The target is a dodecin domain-containing protein from Gammaproteobacteria.

Target sequence: MMSVSSVSNVSAASPVSFQDALQKGYARASQTLRGIETIEIVAERANVEAGEVKEYVVDLKIVFTLEK

Starting nanobody binder, numbered sequentially along the chain: QVQLQESGGGLVQAGGSLRLSCAASGSGIYIIEMGWYRQAPGKEREFVAAITLLGTIKYRDSVKGRFTISRDNAKNTVYLQMNSLKPEDTAVYYCAAFLLSGRRARLYWGQGTQVTVSS

Predicted structure:
Amino acid sequence: MMSVSSVSNVSAASPVSFQDALQKGYARASQTLRGIETIEIVAERANVEAGEVKEYVVDLKIVFTLEK
Amino acid sequence: QVQLQESGGGLVQAGGSLRLSCAASGSGIYIIEMGWYRQAPGKEREFVAAITLLGTIKYRDSVKGRFTISRDNAKNTVYLQMNSLKPEDTAVYYCAAFLLSGRRARLYWGQGTQVTVSS
Repeated sequence: MMSVSSVSNVSAASPVSFQDALQKGYARASQTLRGIETIEIVAERANVEAGEVKEYVVDLKIVFTLEK
Repeated sequence: QVQLQESGGGLVQAGGSLRLSCAASGSGIYIIEMGWYRQAPGKEREFVAAITLLGTIKYRDSVKGRFTISRDNAKNTVYLQMNSLKPEDTAVYYCAAFLLSGRRARLYWGQGTQVTVSS
């Protein structure tokens, strides 16, 4: 019997780094999703204002297990 | 290749203490969360404690006040100080780490270390 996995696509941001952005995205997802299996970074971008990086953004593919 | 190495298990009398350690190793890893689970014979594996890189700590209610989780970020190591041990704490204790390697974060498990608390 196969388990069913679902995908949630979210973006997360951090003024510190891409890795910190991912960690924040994981923390938020863990509040609502159970059975998180993997998180893939599908894209990274930096938002720049006035010559400075203001935030690091990651687009995440979160794979989690549904139980039924 | 990611590896988790547990140590510190053993036999101890009720009321005693043990300290578990788990080191994560591998090239280019970024630890998001580390923690401990345990499994007693005939029971399901259960959560014990976890700590994130940012310092957020969670405990199973039955161990609060007796167990303390901590980490050494420079060594990618998590510790579980277990005080006031009871026979019902007897289990195999598994280190677990949710970590990023490359562009993917996933959960890794150690092989487990036996903790036995005698009455």

All structures and binding changes here are computed predictions for each variant, not measurements.

## Candidate 1

The binder's Thr52, in CDR2, grazes target Gln23, while Leu100, in CDR3, rests against target Leu22 and Ile41. Does predicted binding rise after p.Thr52Arg and p.Leu100Ile?

Result: No, it falls sharply, and the starting design remains the running best. No reliable pose emerges. Arginine may crowd the interface, or isoleucine may fit the hydrophobic patch poorly, but their effects cannot be separated.

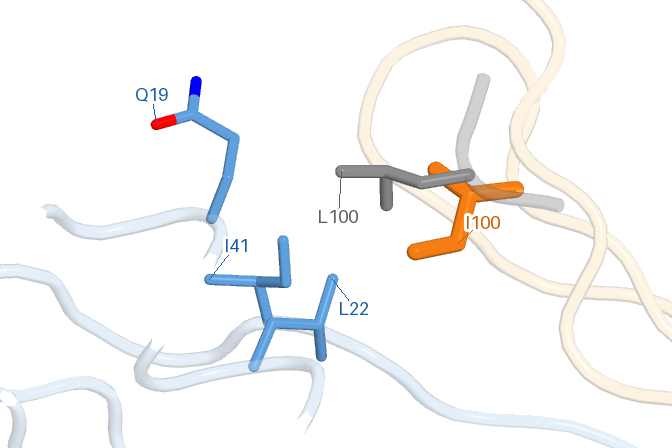
The p.Leu100Ile site, with the old side chain gray, the new one orange, and target Gln19, Leu22 and Ile41 blue. Here and below, any dashes link polar atoms that lie close in one sampled model; the text follows the consensus of the predictions, so the two can differ.

## Candidate 2

Binder Leu100 covers target Leu22 and Ile41. Arg103, also in CDR3, lies against target Ile41, hydrogen-bonds to its backbone and forms a salt bridge with target Glu44. Would p.Leu100Ser with p.Arg103Leu be expected to raise or lower binding relative to the running best?

Result: Lower it, most likely. The binder cannot be placed with confidence. Losing either hydrophobic cover or a positive charge could be responsible.

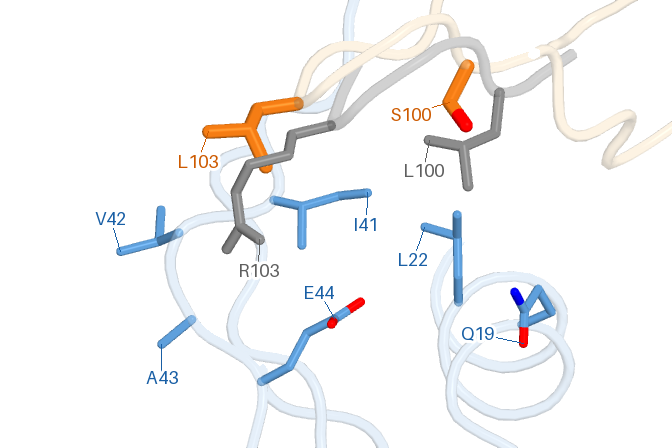
Mutations p.Arg103Leu and p.Leu100Ser near target Leu22, Ile41 and Glu44.

## Candidate 3

In the binder's CDR3, Arg103 engages target Ile41 and Glu44, whereas Arg106 only brushes target Glu37 and Thr38. What's the predicted verdict on p.Arg103Phe with p.Arg106Tyr?

Result: Unfavorable: much weaker binding, with an uncertain pose. Removing positive charges beside an acidic target strand is a plausible cause.

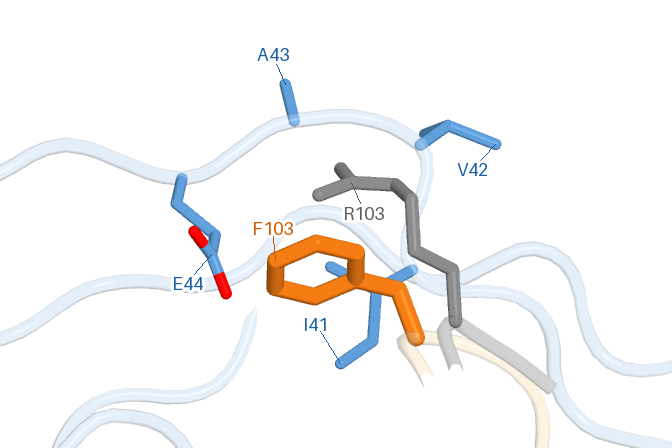
Mutation p.Arg103Phe, overlaid on the earlier pose, near target Ile41 and Glu44.

## Candidate 4

Binder Leu53, in CDR2, leans on Gln23 in the target's helix. Is p.Leu53Ala predicted to improve on the running best?

Result: Yes, a large improvement, and it is carried forward. Alanine still contacts Gln23. Binder Tyr30 gains a hydrogen bond to that residue, and binder Phe98 now reaches target Thr38. The smaller side chain probably lets the neighboring loops settle more snugly.

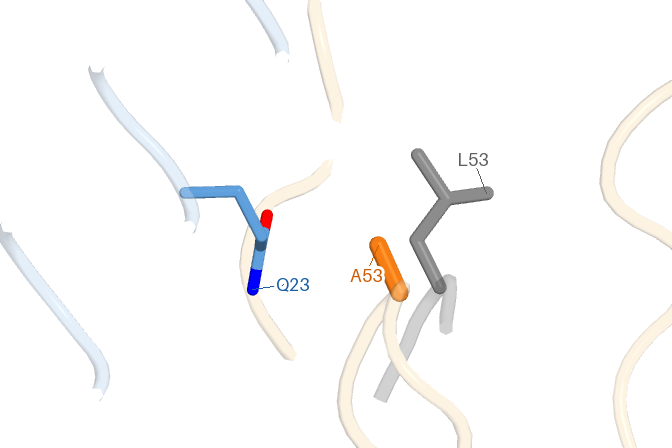
Mutation p.Leu53Ala beside target Gln23.

## Candidate 5

In CDR1, binder Ile32 contacts target Leu22 and Tyr26, and its backbone hydrogen-bonds to target Gln23. Binder Glu33 hydrogen-bonds to the same Tyr26. Do p.Ile32Leu and p.Glu33Asp hurt predicted binding?

Result: No, it is essentially unchanged, and neither is kept. Leu32 lies against Leu22, Gln23 and Tyr26, while Asp33 touches Tyr26 and retains the hydrogen bond. Both swaps seem to preserve the relevant chemistry.

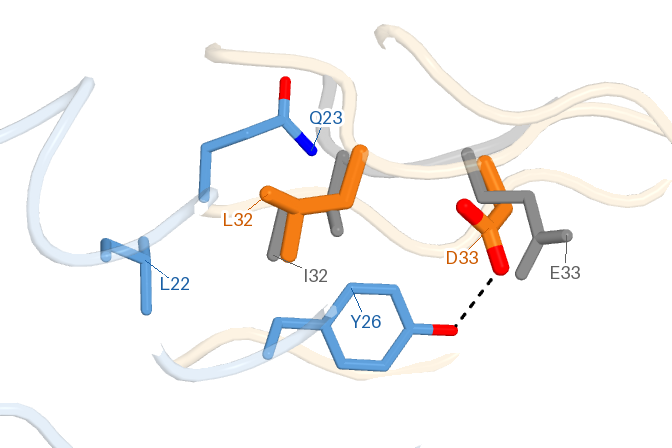
Mutations p.Ile32Leu and p.Glu33Asp with target Leu22, Gln23 and Tyr26.

## Candidate 6

In CDR3, binder Arg104 forms a salt bridge with target Glu40, and Leu107 skims target Glu37. Does modelled binding rise after p.Arg104Ile and p.Leu107Tyr?

Result: Yes, it rises, and both join the running best. Ile104 sits against target Thr38 and Glu40, while Tyr107 lightly meets target Tyr26, Ile36 and Glu37. Isoleucine favors an extended backbone and may suit this strand better than a flexible, charged arginine, though neither mutation can be credited alone.

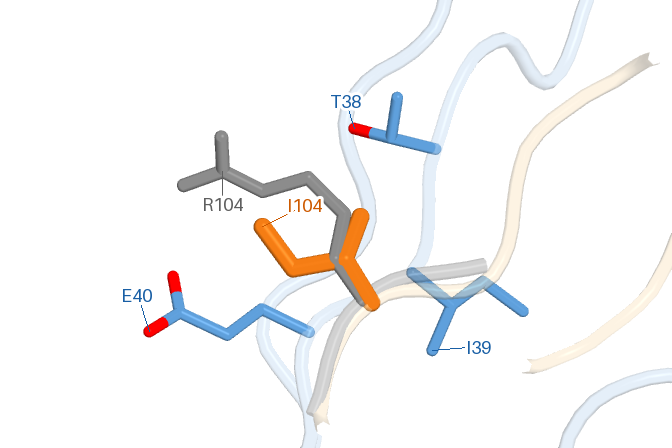
Mutation p.Arg104Ile opposite target Thr38, Ile39 and Glu40.

## Candidate 7

Binder Phe98, in CDR3, spans Tyr26 on the target's helix and Thr38 and Ile39 on its strand. Would p.Phe98Glu be expected to raise or lower binding?

Result: Lower it, most likely by a lot. There is no dependable pose. Glutamate presumably puts a charge, which is costly to bury, where the ring covered a largely nonpolar surface.

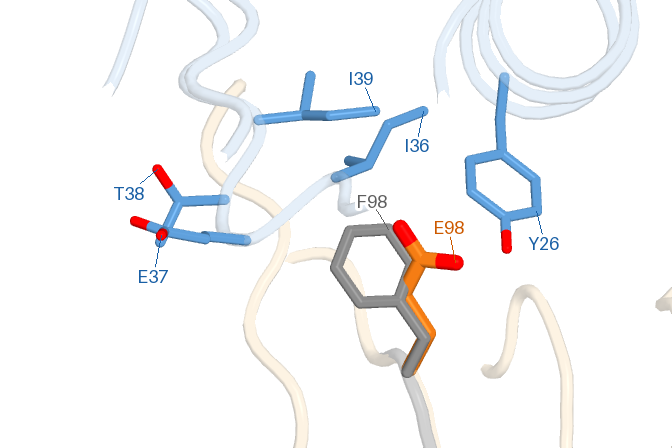
Mutation p.Phe98Glu, superimposed on the earlier pose, with target Tyr26, Thr38 and Ile39.

## Candidate 8

Binder Tyr107 makes only glancing contact with target Tyr26, Ile36 and Glu37. What's the computed verdict on p.Tyr107Phe?

Result: Indifferent: no real change, so tyrosine stays. Phenylalanine brushes the same residues, suggesting that the hydroxyl contributes little at this edge of the interface.

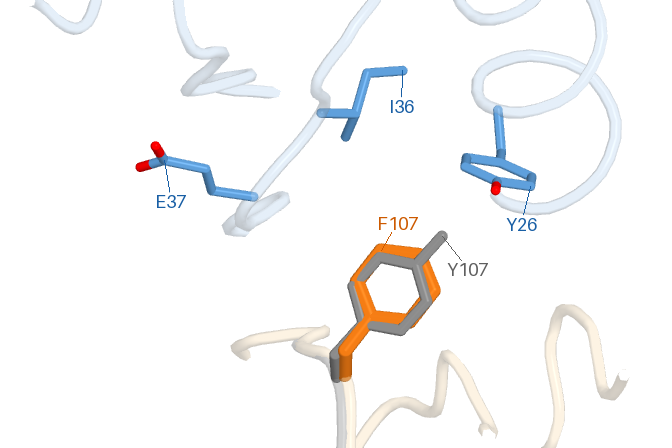
Mutation p.Tyr107Phe near target Tyr26, Ile36 and Glu37.

## Candidate 9

Binder Thr52 scarcely reaches target Gln23, while Phe98 presses against target Tyr26, Thr38 and Ile39. Is p.Thr52Ser with p.Phe98Gln predicted to improve on the running best?

Result: No, a large step backward, leaving the pose unresolved. Loss of the ring is the likelier cause, given the glutamate result, but a cost from serine cannot be excluded.

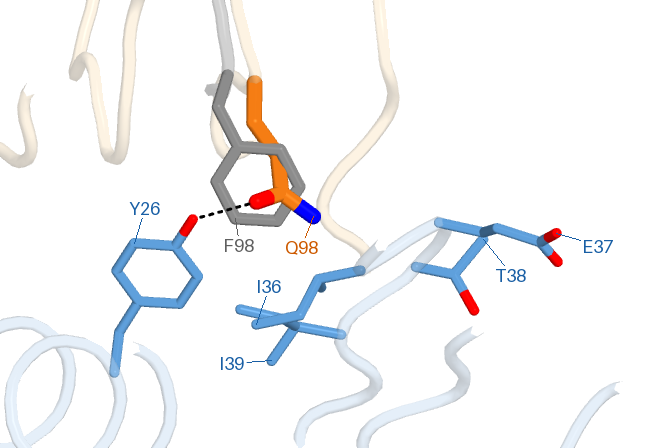
Mutation p.Phe98Gln with target Tyr26, Thr38 and Ile39.

## Candidate 10

Binder Ile32 meets target Leu22, Gln23 and Tyr26, and Phe98 bridges target Tyr26, Thr38 and Ile39. Do p.Ile32Met and p.Phe98Pro hurt predicted binding?

Result: Yes, badly, and no trustworthy arrangement is found. Proline removes the aromatic ring and restricts the backbone, which may distort CDR3. Methionine's share is unknown.

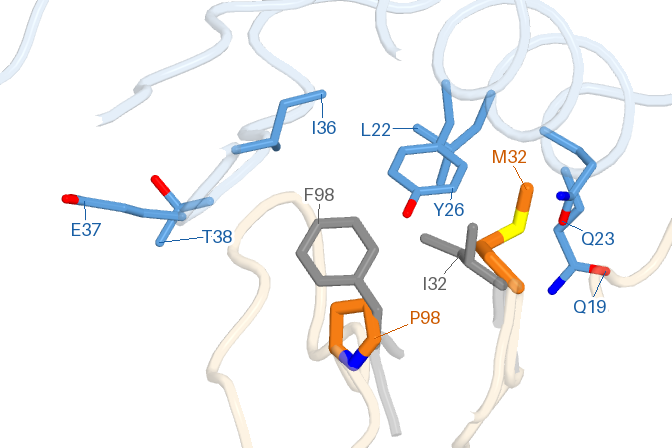
Mutations p.Phe98Pro and p.Ile32Met, laid onto the earlier pose, near target Leu22, Tyr26 and Thr38.

## Candidate 11

The ring of binder Phe98 lies among target Tyr26, Thr38 and Ile39. Does computed binding rise after p.Phe98Tyr adds a hydroxyl to it?

Result: No, it falls steeply. The binder adopts a different pose, with Tyr98 hydrogen-bonding to the backbone of target Ala13 and touching target Lys24. The original site apparently lacks room or a partner for the hydroxyl, so being aromatic is not enough.

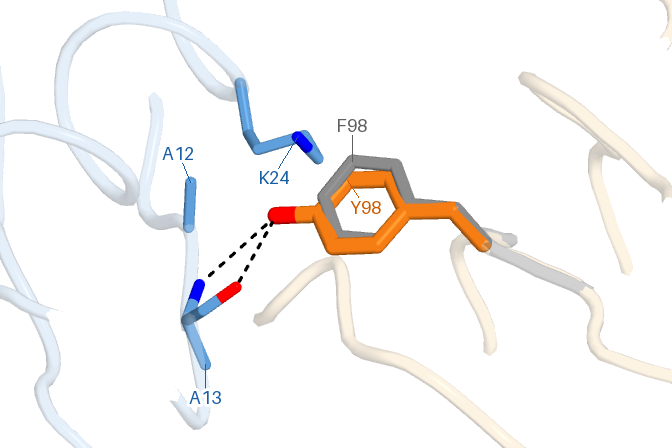
Mutation p.Phe98Tyr, with the old binder laid onto the new pose, near target Ala12, Ala13 and Lys24.

## Candidate 12

Binder Arg103 hydrogen-bonds to the backbone of target Ile41 through both main chain and side chain, and Ile104 rests on target Thr38 and Glu40. Would p.Arg103Val with p.Ile104Arg be expected to raise or lower binding?

Result: Lower it, most likely by a wide margin. Val103 keeps only the main-chain bond, and Arg104 just skims target Thr38, Ile39 and Glu40. Moving the arginine along preserves net charge, which suggests that side-chain placement matters.

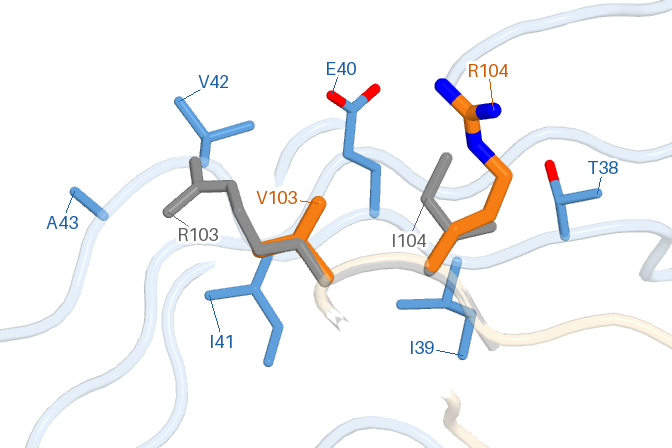
Mutations p.Arg103Val and p.Ile104Arg along target Thr38 to Ala43.

## Candidate 13

Binder Arg103 holds the backbone of target Ile41 through hydrogen bonds. What's the predicted verdict on p.Arg103Ile alone?

Result: Unfavorable: far weaker binding, without a convincing pose. This isolates position 103 as sensitive. Isoleucine's side chain offers neither charge nor hydrogen bonding, which may explain the loss.

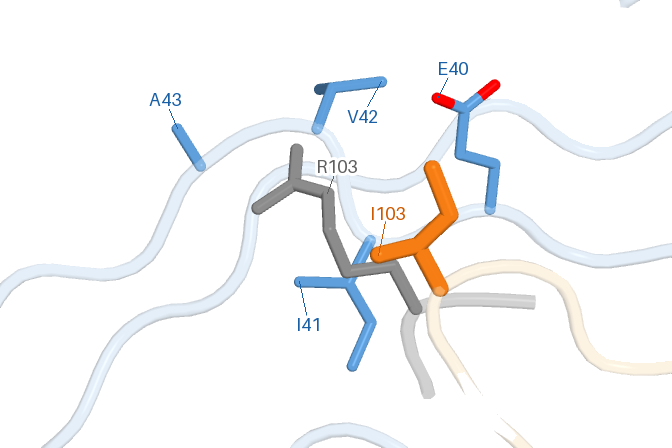
Mutation p.Arg103Ile, overlaid on the earlier pose, beside target Glu40 to Ala43.

## Candidate 14

Binder Ala53 sits against target Gln23. Is p.Ala53Gly, which removes its methyl group, predicted to improve on the running best?

Result: Yes, an improvement, and it is carried forward. Glycine itself hardly meets Gln23, but other binder residues gain: Tyr30 hydrogen-bonds to the backbone of target Gln19, the Ile31 backbone bonds to Gln23, and Leu54 reaches target Lys24. Less bulk or more backbone freedom probably helps CDR1 and CDR2 fit the helix.

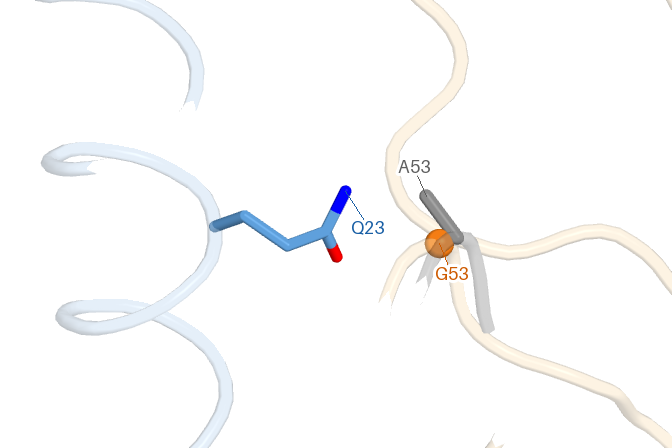
Mutation p.Ala53Gly next to target Gln23.

## Candidate 15

Binder Ala105, in CDR3, pairs backbone to backbone with target Ile39. Does p.Ala105Leu hurt modelled binding?

Result: Yes, severely. Leucine keeps that hydrogen bond and adds packing against Ile39, and binder Ile32 gains contact with target Gln23. However, binder Ile31 loses its bond to Gln23, and Phe98 loses touch with target Thr38. The extra bulk may shift the binder enough to outweigh the local gain.

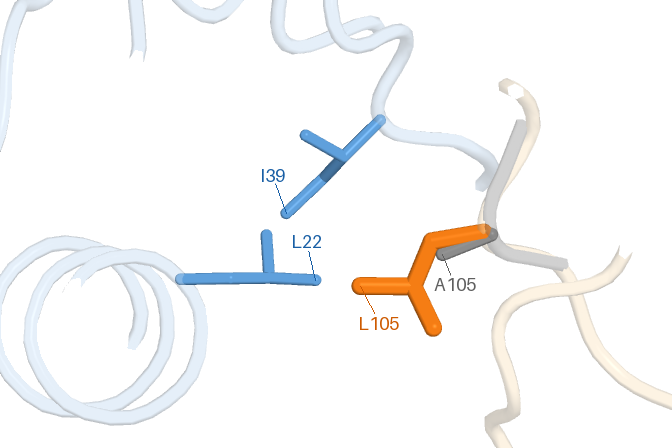
Mutation p.Ala105Leu with target Leu22 and Ile39.

## Candidate 16

Binder Ile104 lies across target Thr38 and Glu40. Does predicted binding rise after p.Ile104Leu?

Result: No, it stays flat, and isoleucine is retained. Leucine covers the same residues, and binder Ala105 gains packing against target Ile39. Either aliphatic shape appears to serve here.

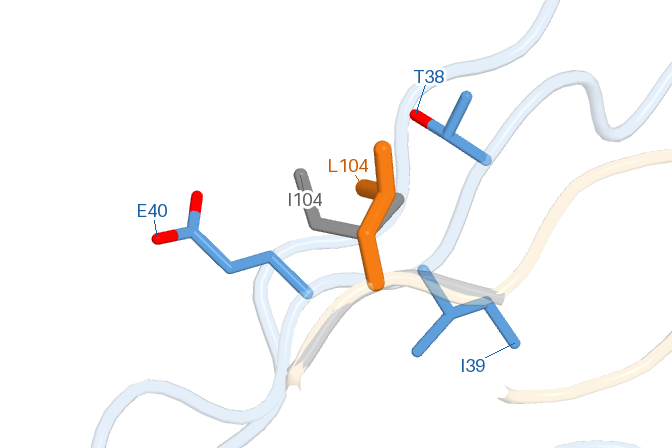
Mutation p.Ile104Leu facing target Thr38, Ile39 and Glu40.

## Candidate 17

In the running best, binder Arg103 makes only a backbone-to-backbone hydrogen bond with target Ile41. Would p.Arg103Val be expected to raise or lower binding?

Result: Lower it, most likely substantially, and the pose is uncertain. The contacts do not explain this, since valine can make the same bond. Arginine may contribute through longer-range attraction or loop shape.

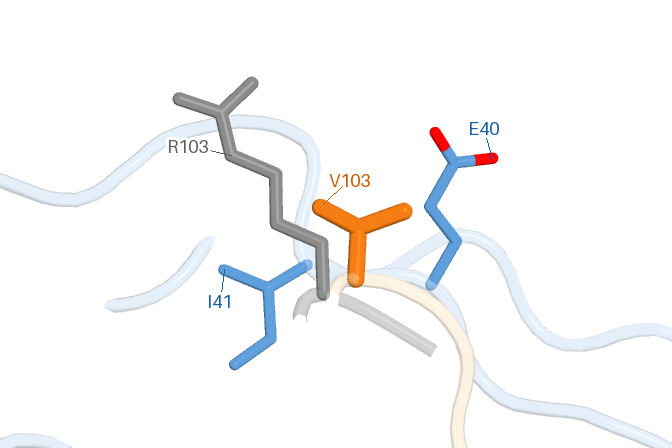
Mutation p.Arg103Val, superimposed on the earlier pose, with target Glu40 and Ile41.

## Candidate 18

Binder Phe98 covers target Tyr26, Thr38 and Ile39, and Leu100 covers target Leu22 and Ile41. What's the computed verdict on p.Phe98Asn with p.Leu100Met?

Result: Unfavorable: much weaker binding. Met100 keeps leucine's partners, but Asn98 only grazes Tyr26 and Ile39. Binder Tyr107 gains a hydrogen bond to Tyr26, while binder Tyr30 loses its bond to target Gln19. Lost ring packing is the likeliest cause, although the mutations are not tested separately.

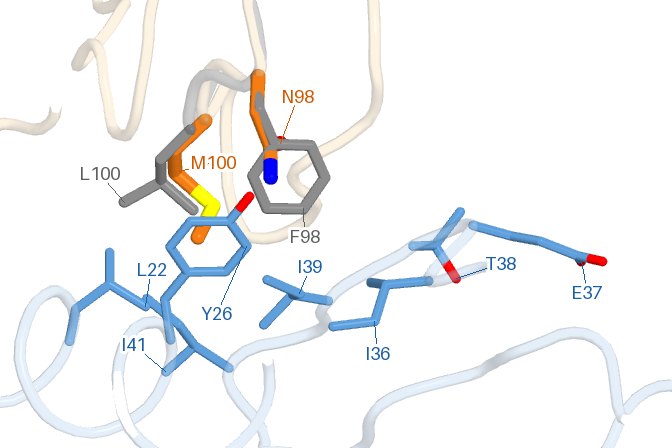
Mutations p.Phe98Asn and p.Leu100Met near target Leu22, Tyr26, Ile39 and Ile41.

## Candidate 19

With glycine now at position 53, binder Tyr107 still only brushes target Tyr26, Ile36 and Glu37. Is p.Tyr107Phe predicted to be an improvement in this setting?

Result: No, roughly equal, and it is not kept. Phe107 lightly contacts Ile36 and Glu37, and the backbone of binder Gly53 gains a hydrogen bond to target Gln23. The hydroxyl again seems dispensable.

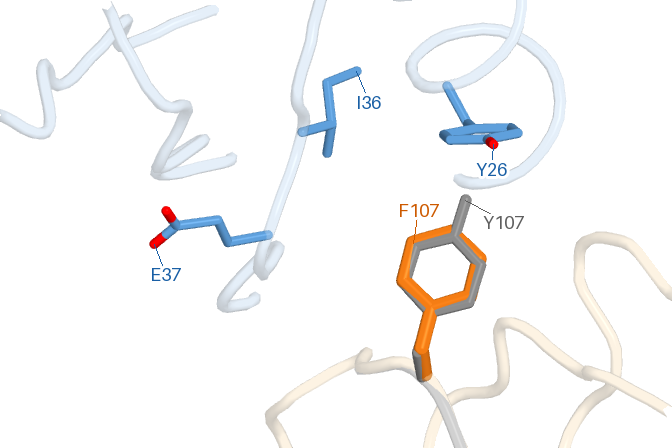
Mutation p.Tyr107Phe alongside target Tyr26, Ile36 and Glu37.

## Which design ranks highest?

Candidate 14 is the overall best, carrying p.Leu53Gly, p.Arg104Ile and p.Leu107Tyr relative to the start. It is predicted to bind far better than the starting design, and its interface is modelled with confidence.

Its sequence: QVQLQESGGGLVQAGGSLRLSCAASGSGIYIIEMGWYRQAPGKEREFVAAITGLGTIKYRDSVKGRFTISRDNAKNTVYLQMNSLKPEDTAVYYCAAFLLSGRIARYYWGQGTQVTVSS

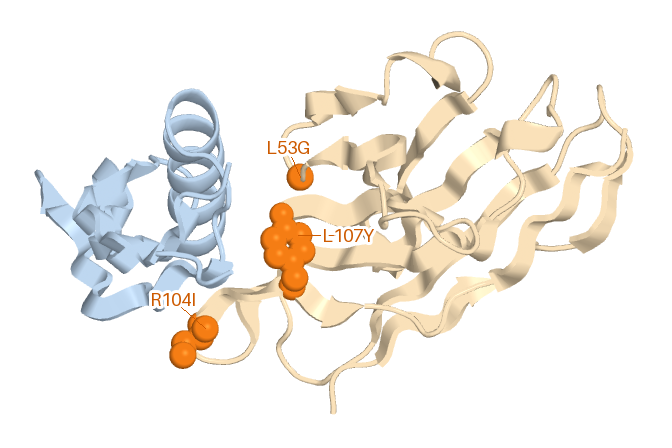
The whole final complex, with the target pale blue, the binder pale orange and the side chains that differ from the start as orange spheres.

## What does this target want from a binder?

The predictions favor a hydrophobic bridge between the target's helix and strand. Binder Phe98 spans target Tyr26, Thr38 and Ile39, and every candidate replacing it fares far worse, even with tyrosine. Binder Leu100 covers target Leu22 and Ile41 and seems worth keeping, though it is never changed alone.

Along the helix, the predictions favor a very small residue at binder position 53, with glycine ahead of alanine and alanine well ahead of leucine. This appears to let binder Tyr30, Ile31 and Leu54 engage the target's Gln19, Gln23 and Lys24. An aliphatic residue at binder position 32 and an acidic one at 33 meet target Tyr26, and they tolerate a conservative pair of swaps.

Along the strand, the favored designs pair the backbones of binder positions 103 and 105 with target Ile41 and Ile39. They have arginine at 103, isoleucine or leucine at 104, and a small alanine at 105, while peripheral position 107 accepts tyrosine or phenylalanine. The predictions argue against polar replacements at 98, hydrophobic replacements at 103, and added bulk at 53 or 105.